Scientist: The target is an RNA polymerase sigma-70 region 4 domain-containing protein from an Oscillospiraceae bacterium.

Target sequence: MTEKKVLSEDIKKVEEYLKGYSLNRKLVELEKYEKEYFGGDEAEWEQELPAELPLARVRMFEIRHFVMGLENCEEKLLLYYHYIKGESMENCAELLGVSRSTAYRIKDRALSLAARSYAVS

Starting nanobody, numbered sequentially like the target: EVQLVESGGGLVQAGESLRLSCAASGSITSRYVMGWYRQPPGKQREGVAAISSVDYTDYAESVKGRFAISKANAKNTVYLQMNSLRPEDTAVYYCKVYDLLGDYWGQGTQVTVSS

The predicted pose of the binder on its target:
Amino acid sequence: MTEKKVLSEDIKKVEEYLKGYSLNRKLVELEKYEKEYFGGDEAEWEQELPAELPLARVRMFEIRHFVMGLENCEEKLLLYYHYIKGESMENCAELLGVSRSTAYRIKDRALSLAARSYAVS
Amino acid sequence: EVQLVESGGGLVQAGESLRLSCAASGSITSRYVMGWYRQPPGKQREGVAAISSVDYTDYAESVKGRFAISKANAKNTVYLQMNSLRPEDTAVYYCKVYDLLGDYWGQGTQVTVSS
Repeated sequence: MTEKKVLSEDIKKVEEYLKGYSLNRKLVELEKYEKEYFGGDEAEWEQELPAELPLARVRMFEIRHFVMGLENCEEKLLLYYHYIKGESMENCAELLGVSRSTAYRIKDRALSLAARSYAVS
Repeated sequence: EVQLVESGGGLVQAGESLRLSCAASGSITSRYVMGWYRQPPGKQREGVAAISSVDYTDYAESVKGRFAISKANAKNTVYLQMNSLRPEDTAVYYCKVYDLLGDYWGQGTQVTVSS
């Protein structure tokens, strides 16, 4: 029971980490719109930008780098399409040529492996 | 438990330099972003600089060209070299680690730049 609960919490943390990609992309896109709309006064547009922005670009890079570093091709592609490109699990299944249930199994396996493999001393 | 230990803050004159360090103890993964936030007096906390596990970096516009973030290869330690300091850089500087399995904040270190 304790082992299963700890693993479940780590799987949720890995998924939250991956979901961070789209959130950080929205922050970067907001910067682009603010810069274009306000005409580019650095002091003014900098004051309007979210305080999180330097971490947003670096976090996006790190999350993508994590996904692209996975060894298993099915897991890599599923996480990429779902969390990076924003595709539904149904569309991910079609893109991979697998059933919907198989796509969810691939996702669960990828998240579990990541939680196990990277939670070390 | 990951603990972040910050050092290097202090009182300096405008134009001088400081180097902040932040060491992460405990278990962090090989997938992390380390960075610095600061909170100026009476203002909200703002991002300053960040570095990824593979040395990708970014900076706030207000510090580009003056500050440099780097990390030590062997020790899960991040540095912030702050050059050409200005009174407006006065703030509590916080180390932040965003890791695959959690995020962590340091306790903060005061940097005061007098004219």

None of these binders has been made or tested; structures and binding effects alike are predictions.

The first design combines S27Y and A50V. Binder Ser27 grazes the target's Val120 and Ser121, while Ala50 rests on its Leu55 and Val58. How does the interaction change?

Colleague: It is predicted to be greatly diminished. Tyr27 hydrogen-bonds to the target backbone at residues 118–120 and Val50 keeps alanine's partners, but binder Leu100 loses target Phe66. The added bulk may unseat the binder. The starting sequence remains the template, our best design so far.

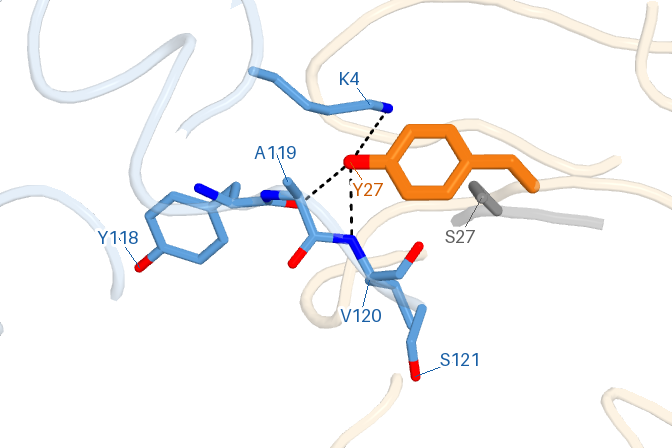
S27Y near Tyr118 to Ser121, with the old side chain gray, the new one orange and target residues blue. These views use one predicted model apiece and draw its polar contacts as dashes; the discussion ignores those that don't recur across predictions.

Scientist: Thr29 in CDR1 touches target Tyr118, and Ser53 in CDR2 hydrogen-bonds to target Glu62. Following T29I and S53L, how does binding compare with the template?

Colleague: It is predicted to be worse. Ile29 finds no stable partner, and Leu53, lacking a hydroxyl, keeps only the backbone bond. Either substitution could be responsible.

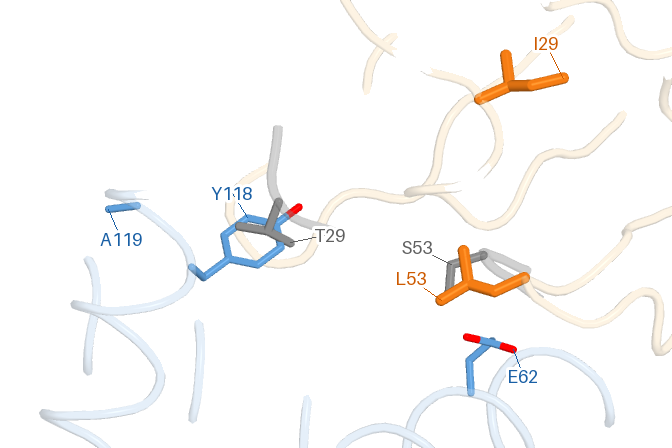
S53L and T29I with target Glu62, Tyr118 and Ala119.

Scientist: In CDR2, Ile51 skims the target's Val58, and Tyr56 lies against its Val58 and Phe61. Do I51L and Y56E strengthen the hold?

Colleague: No, modelled binding weakens. Leu51 stays peripheral, while Glu56 retains Phe61 but loses Val58. A carboxylate probably covers this hydrophobic patch less well than a ring.

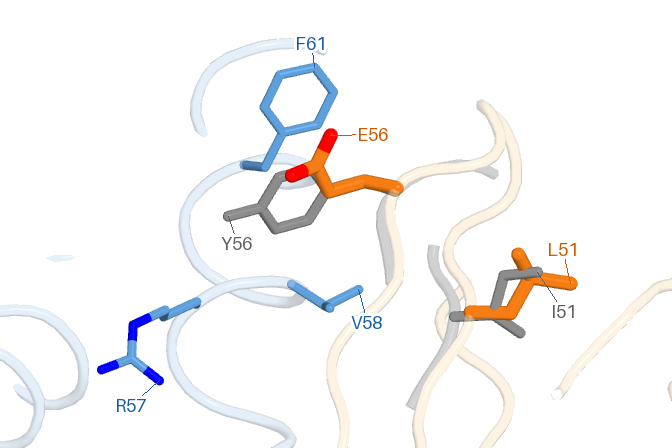
Y56E and I51L with target Arg57, Val58 and Phe61.

Scientist: Binder Thr29 and Ser52 sit against target Tyr118 and Glu62, respectively. Are T29N and S52N harmful or helpful?

Colleague: Harmful, by prediction. Asn29 keeps Tyr118 and Asn52 gains a hydrogen bond to Glu62, but the backbones of binder Tyr32 and Ser53 lose theirs. The new bond may simply displace others.

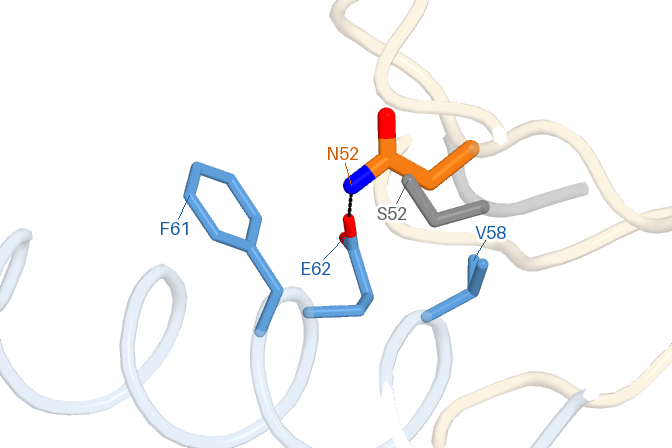
S52N with target Val58, Phe61 and Glu62.

Scientist: Arg31 in CDR1 leans on the target's Phe66 and Tyr118, while Tyr59 in CDR2 brushes its Pro54. What do R31H and Y59W do to the interaction?

Colleague: The computed interaction is essentially unaltered, so the template stays. His31 keeps both aromatic partners and hydrogen-bonds to Glu62 and Tyr118, with no evident net benefit. Trp59 remains marginal.

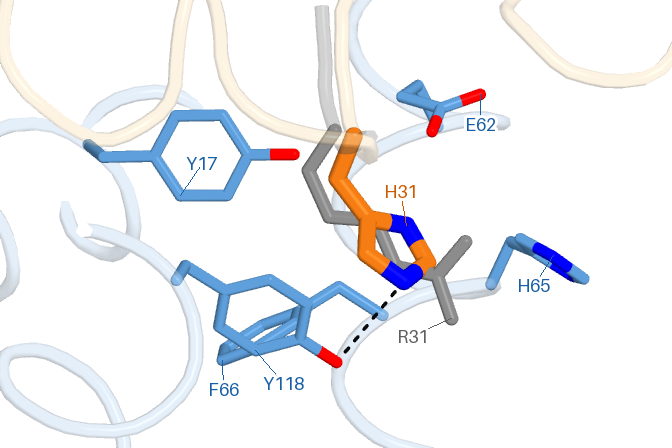
R31H with target Glu62, His65, Phe66 and Tyr118.

Scientist: Leu100 in CDR3 nestles among the target's Val14, Tyr17, Phe66 and Tyr118, and Tyr56 covers its Val58 and Phe61. How does a design with Y56D and L100R compare?

Colleague: It is expected to bind far worse, and the binder shifts position. Arg100 retains only Tyr118, while Asp56 loses Val58 despite new hydrogen bonds to target His65 and the Glu62 backbone. Both hydrophobic sites probably resist charged groups.

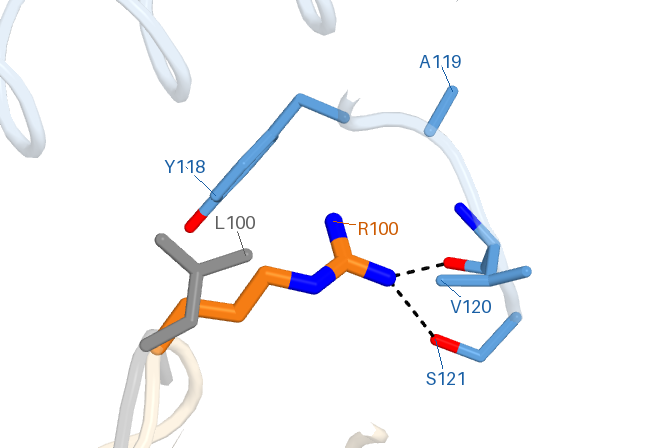
L100R near target Tyr118 to Ser121, with the old binder superimposed on the new pose.

Scientist: In CDR2, Asp58 forms a salt bridge with target Arg57, and Tyr59 brushes target Pro54. Do D58N and Y59F tighten binding?

Colleague: Yes, predicted binding strengthens, and this becomes the template. Asn58 trades the salt bridge for a hydrogen bond to the Pro54 backbone, binder Ala60 settles against that proline, and Phe59 stays peripheral. A closer fit may outweigh the charge pair, though neither substitution can be credited alone.

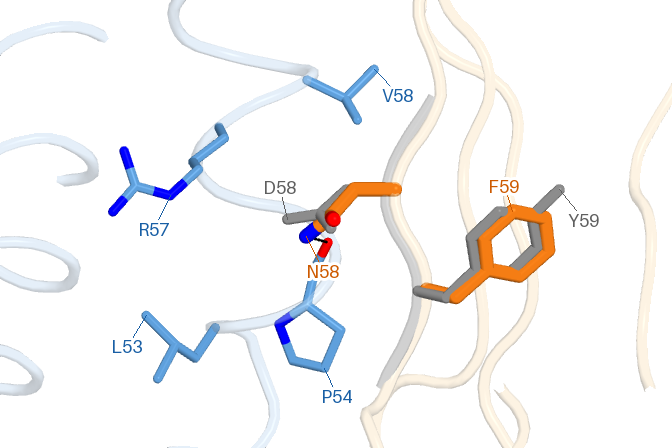
D58N and Y59F with target Leu53, Pro54, Arg57 and Val58.

Scientist: Tyr56 now touches the target's Arg57, Val58 and Phe61, and Leu100 still occupies its hydrophobic pocket. Do Y56D and L100S help or harm?

Colleague: They are predicted to do great harm, and no reliable binding arrangement emerges. Two short polar side chains presumably leave both hydrophobic surfaces poorly covered.

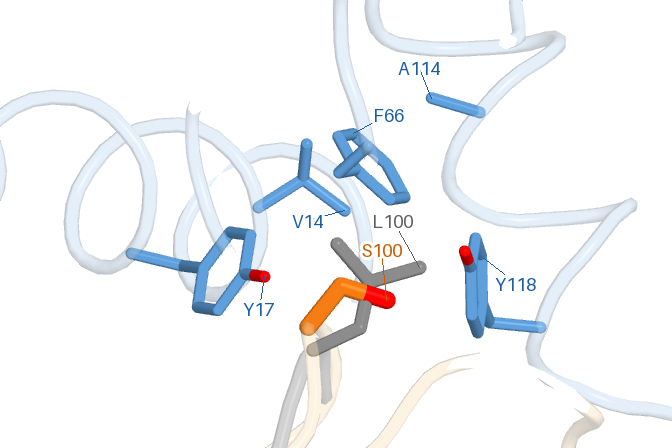
L100S with target Val14, Tyr17, Phe66 and Tyr118.

Scientist: Binder Ser27 touches target Val120, and Tyr98 in CDR3 lies against target Arg59. How do S27M and Y98L alter the interaction?

Colleague: It is diminished in the model. Met27 contacts target Ser121 instead, and Leu98 keeps Arg59. An aromatic ring may suit arginine better, but the contacts don't settle the cause.

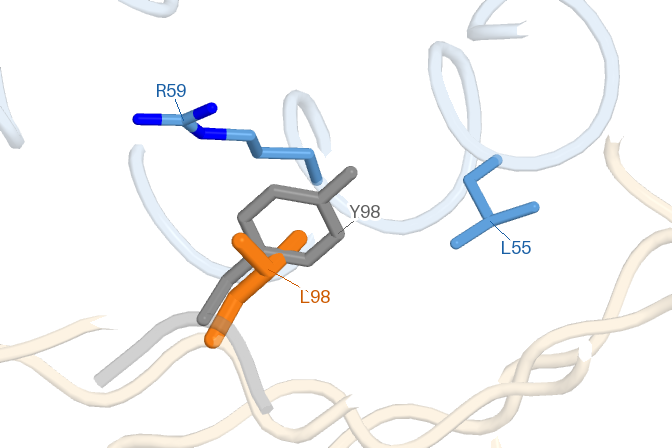
Y98L with target Leu55 and Arg59.

Scientist: Thr57 in CDR2 grazes the target's Val58, and Leu100 fills its pocket. Where do T57Q and L100I leave binding relative to the template?

Colleague: Predicted binding is comparable, so neither is kept. Gln57 stays at the margin, and Ile100 meets all four pocket residues, as seems reasonable for an equally sized hydrophobic side chain.

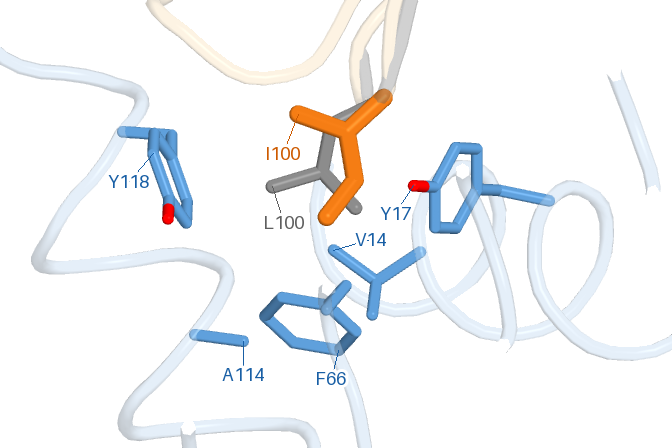
L100I with target Val14, Tyr17, Phe66 and Tyr118.

Scientist: Starting again from Ser52 against target Glu62 and Leu100 in the pocket, do S52H and L100K give a firmer hold?

Colleague: No, the modelled hold is far weaker, with no dependable placement of the binder. Burying lysine's charge is probably costly, and histidine may crowd Glu62.

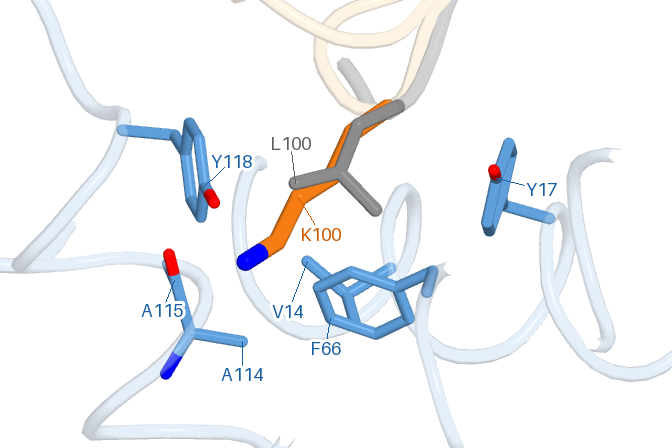
L100K with target Val14, Tyr17, Phe66 and Tyr118, the variant overlaid on the template's pose.

Scientist: Ser53 hydrogen-bonds to target Glu62 through both backbone and side chain, and Leu100 contacts its four pocket partners. Are S53D and L100I harmful or helpful together?

Colleague: Helpful, by prediction, making this the new template. Ile100 keeps those partners, and binder Tyr37 and Tyr98 gain hydrogen bonds to target Glu52. Yet Asp53 loses serine's bonds and puts a negative charge near Glu62, so its own contacts don't explain the gain. Since L100I was neutral alongside T57Q, the combination may matter.

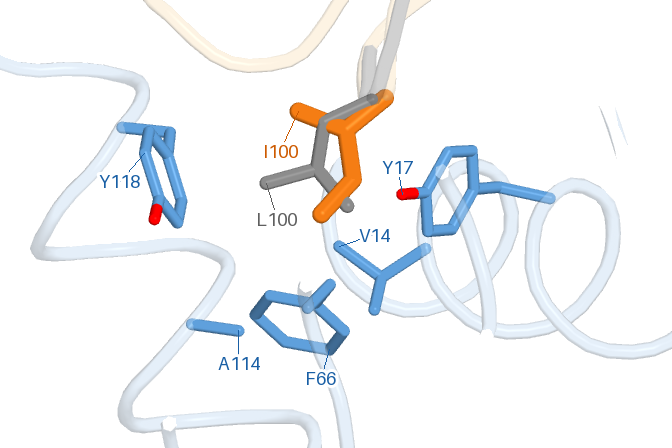
L100I with target Val14, Tyr17, Phe66, Ala114 and Tyr118.

Scientist: Ser30 in CDR1 skims target Tyr118, and Ile100 now fills the pocket. What happens to the interaction with S30L and I100L?

Colleague: The computed interaction is sharply diminished. Leu30 reaches Tyr118, but binder Arg31 loses its hydrogen bond to that tyrosine, and Leu100 misses target Phe66. Leucine reached Phe66 in earlier templates, so Leu30 may be disturbing the fit.

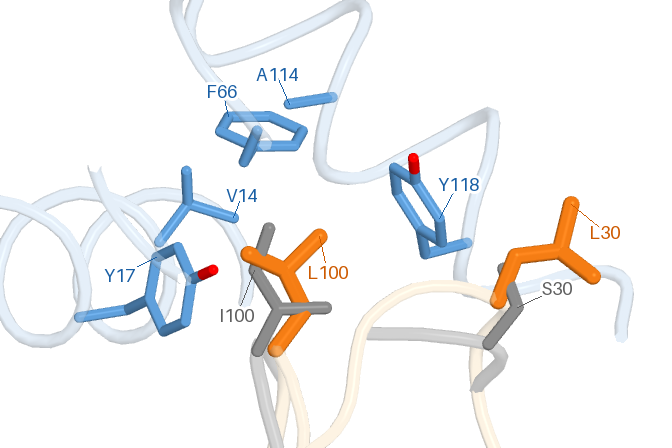
I100L and S30L with target Val14, Tyr17, Phe66 and Tyr118.

Scientist: Binder Ser27 and Gly35 only graze target Ser121 and Leu55, respectively. How does binding compare after S27R and G35F?

Colleague: It is expected to be worse. Arg27 rests on Ser121, and Phe35 on target Leu55 and Arg59. However, binder Tyr98 leaves Glu52 for target Tyr17, and binder Lys96 ends up near the similarly charged Arg59. The new ring may be displacing its neighbours.

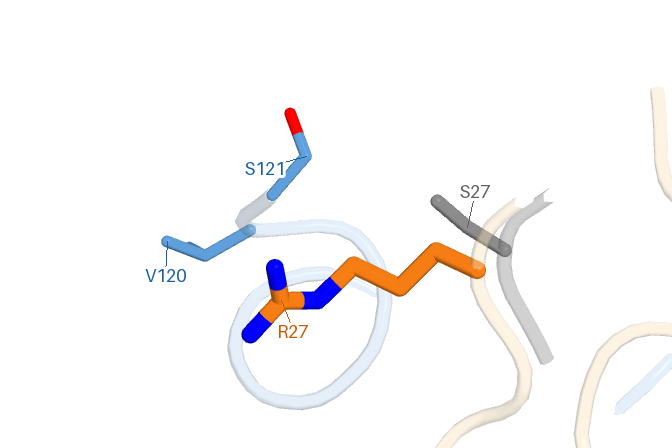
S27R with target Val120 and Ser121.

Scientist: Arg31 lies on the target's Phe66 and Tyr118, hydrogen-bonding to the latter, while Asn58 bonds to its Pro54 backbone. Do R31K and N58F strengthen the grip?

Colleague: No, predicted binding gets much weaker. Lys31 keeps both rings but bonds to target His65 instead. Phe58 meets target Leu55 and Val58, while binder Tyr37, Gly47 and Ala60 lose links to target Glu52, Ala51 and Pro54. Its bulk may pry that edge open.

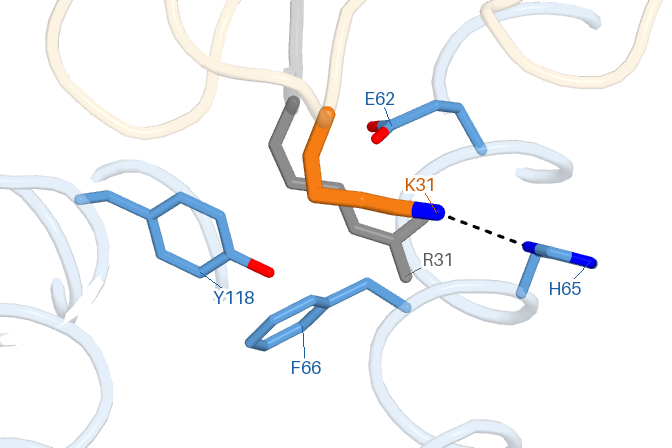
R31K with target Glu62, His65, Phe66 and Tyr118.

Scientist: Tyr32 in CDR1 brushes the target's Glu62, and Leu101 in CDR3 touches its Asp10, Tyr118 and Ala119. Do Y32K and L101M help or harm?

Colleague: Neither; the prediction is roughly neutral, and the template stays. Lys32 remains peripheral, and Met101 keeps leucine's partners while adding target Lys13. These positions seem to have some latitude.

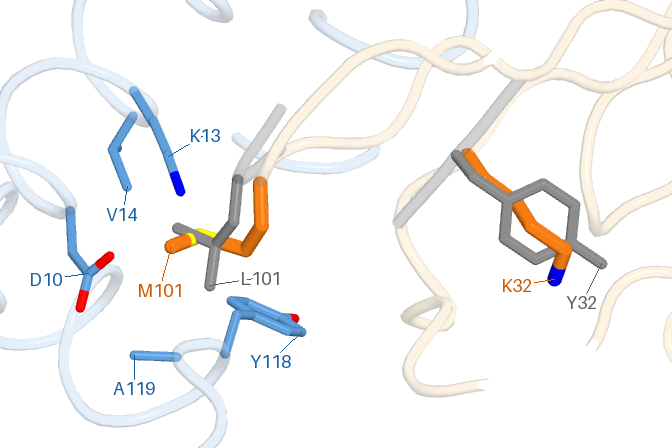
L101M and Y32K with target Asp10, Lys13, Tyr118 and Ala119.

Scientist: Which design is best overall?

Colleague: The one carrying D58N, Y59F, S53D and L100I. It has a confidently modelled interface and is predicted to bind far better than the starting nanobody.

Final sequence: EVQLVESGGGLVQAGESLRLSCAASGSITSRYVMGWYRQPPGKQREGVAAISDVDYTNFAESVKGRFAISKANAKNTVYLQMNSLRPEDTAVYYCKVYDILGDYWGQGTQVTVSS

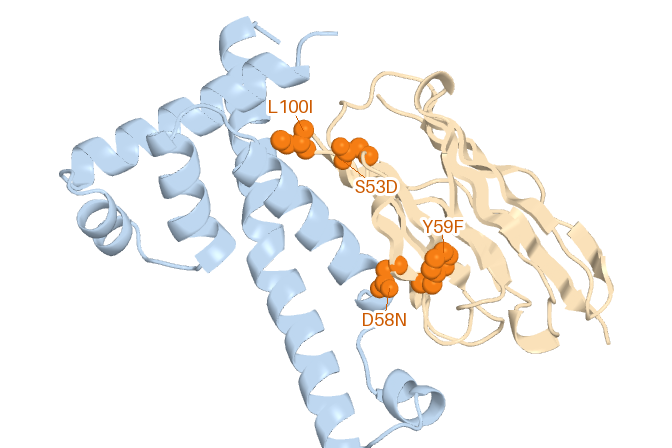
The final complex, with the target pale blue, the binder pale orange and side chains differing from the start as orange spheres.

Scientist: What does this target want from a binder?

Colleague: Because the substitutions come in pairs, individual preferences are inferences. The predictions favor hydrophobic cover at two sites: isoleucine or leucine at binder position 100, among target Val14, Tyr17, Phe66 and Tyr118, and tyrosine at 56, over target Val58 and Phe61. Beside the pocket, arginine or histidine at 31 lies on Phe66 and Tyr118.

At the other edge, they favor Asn58, paired with Phe59, bonding to the target's Pro54 backbone, with binder Tyr37 and Tyr98 bonding to its Glu52. Near target Glu62, they favor a small Ser52 and, in combination with Ile100, Asp53.

They argue against charged or small polar residues at 100, acids at 56, and added bulk at 27, 30, 35, 50, 52 or 58, where new contacts often come with the loss of existing ones.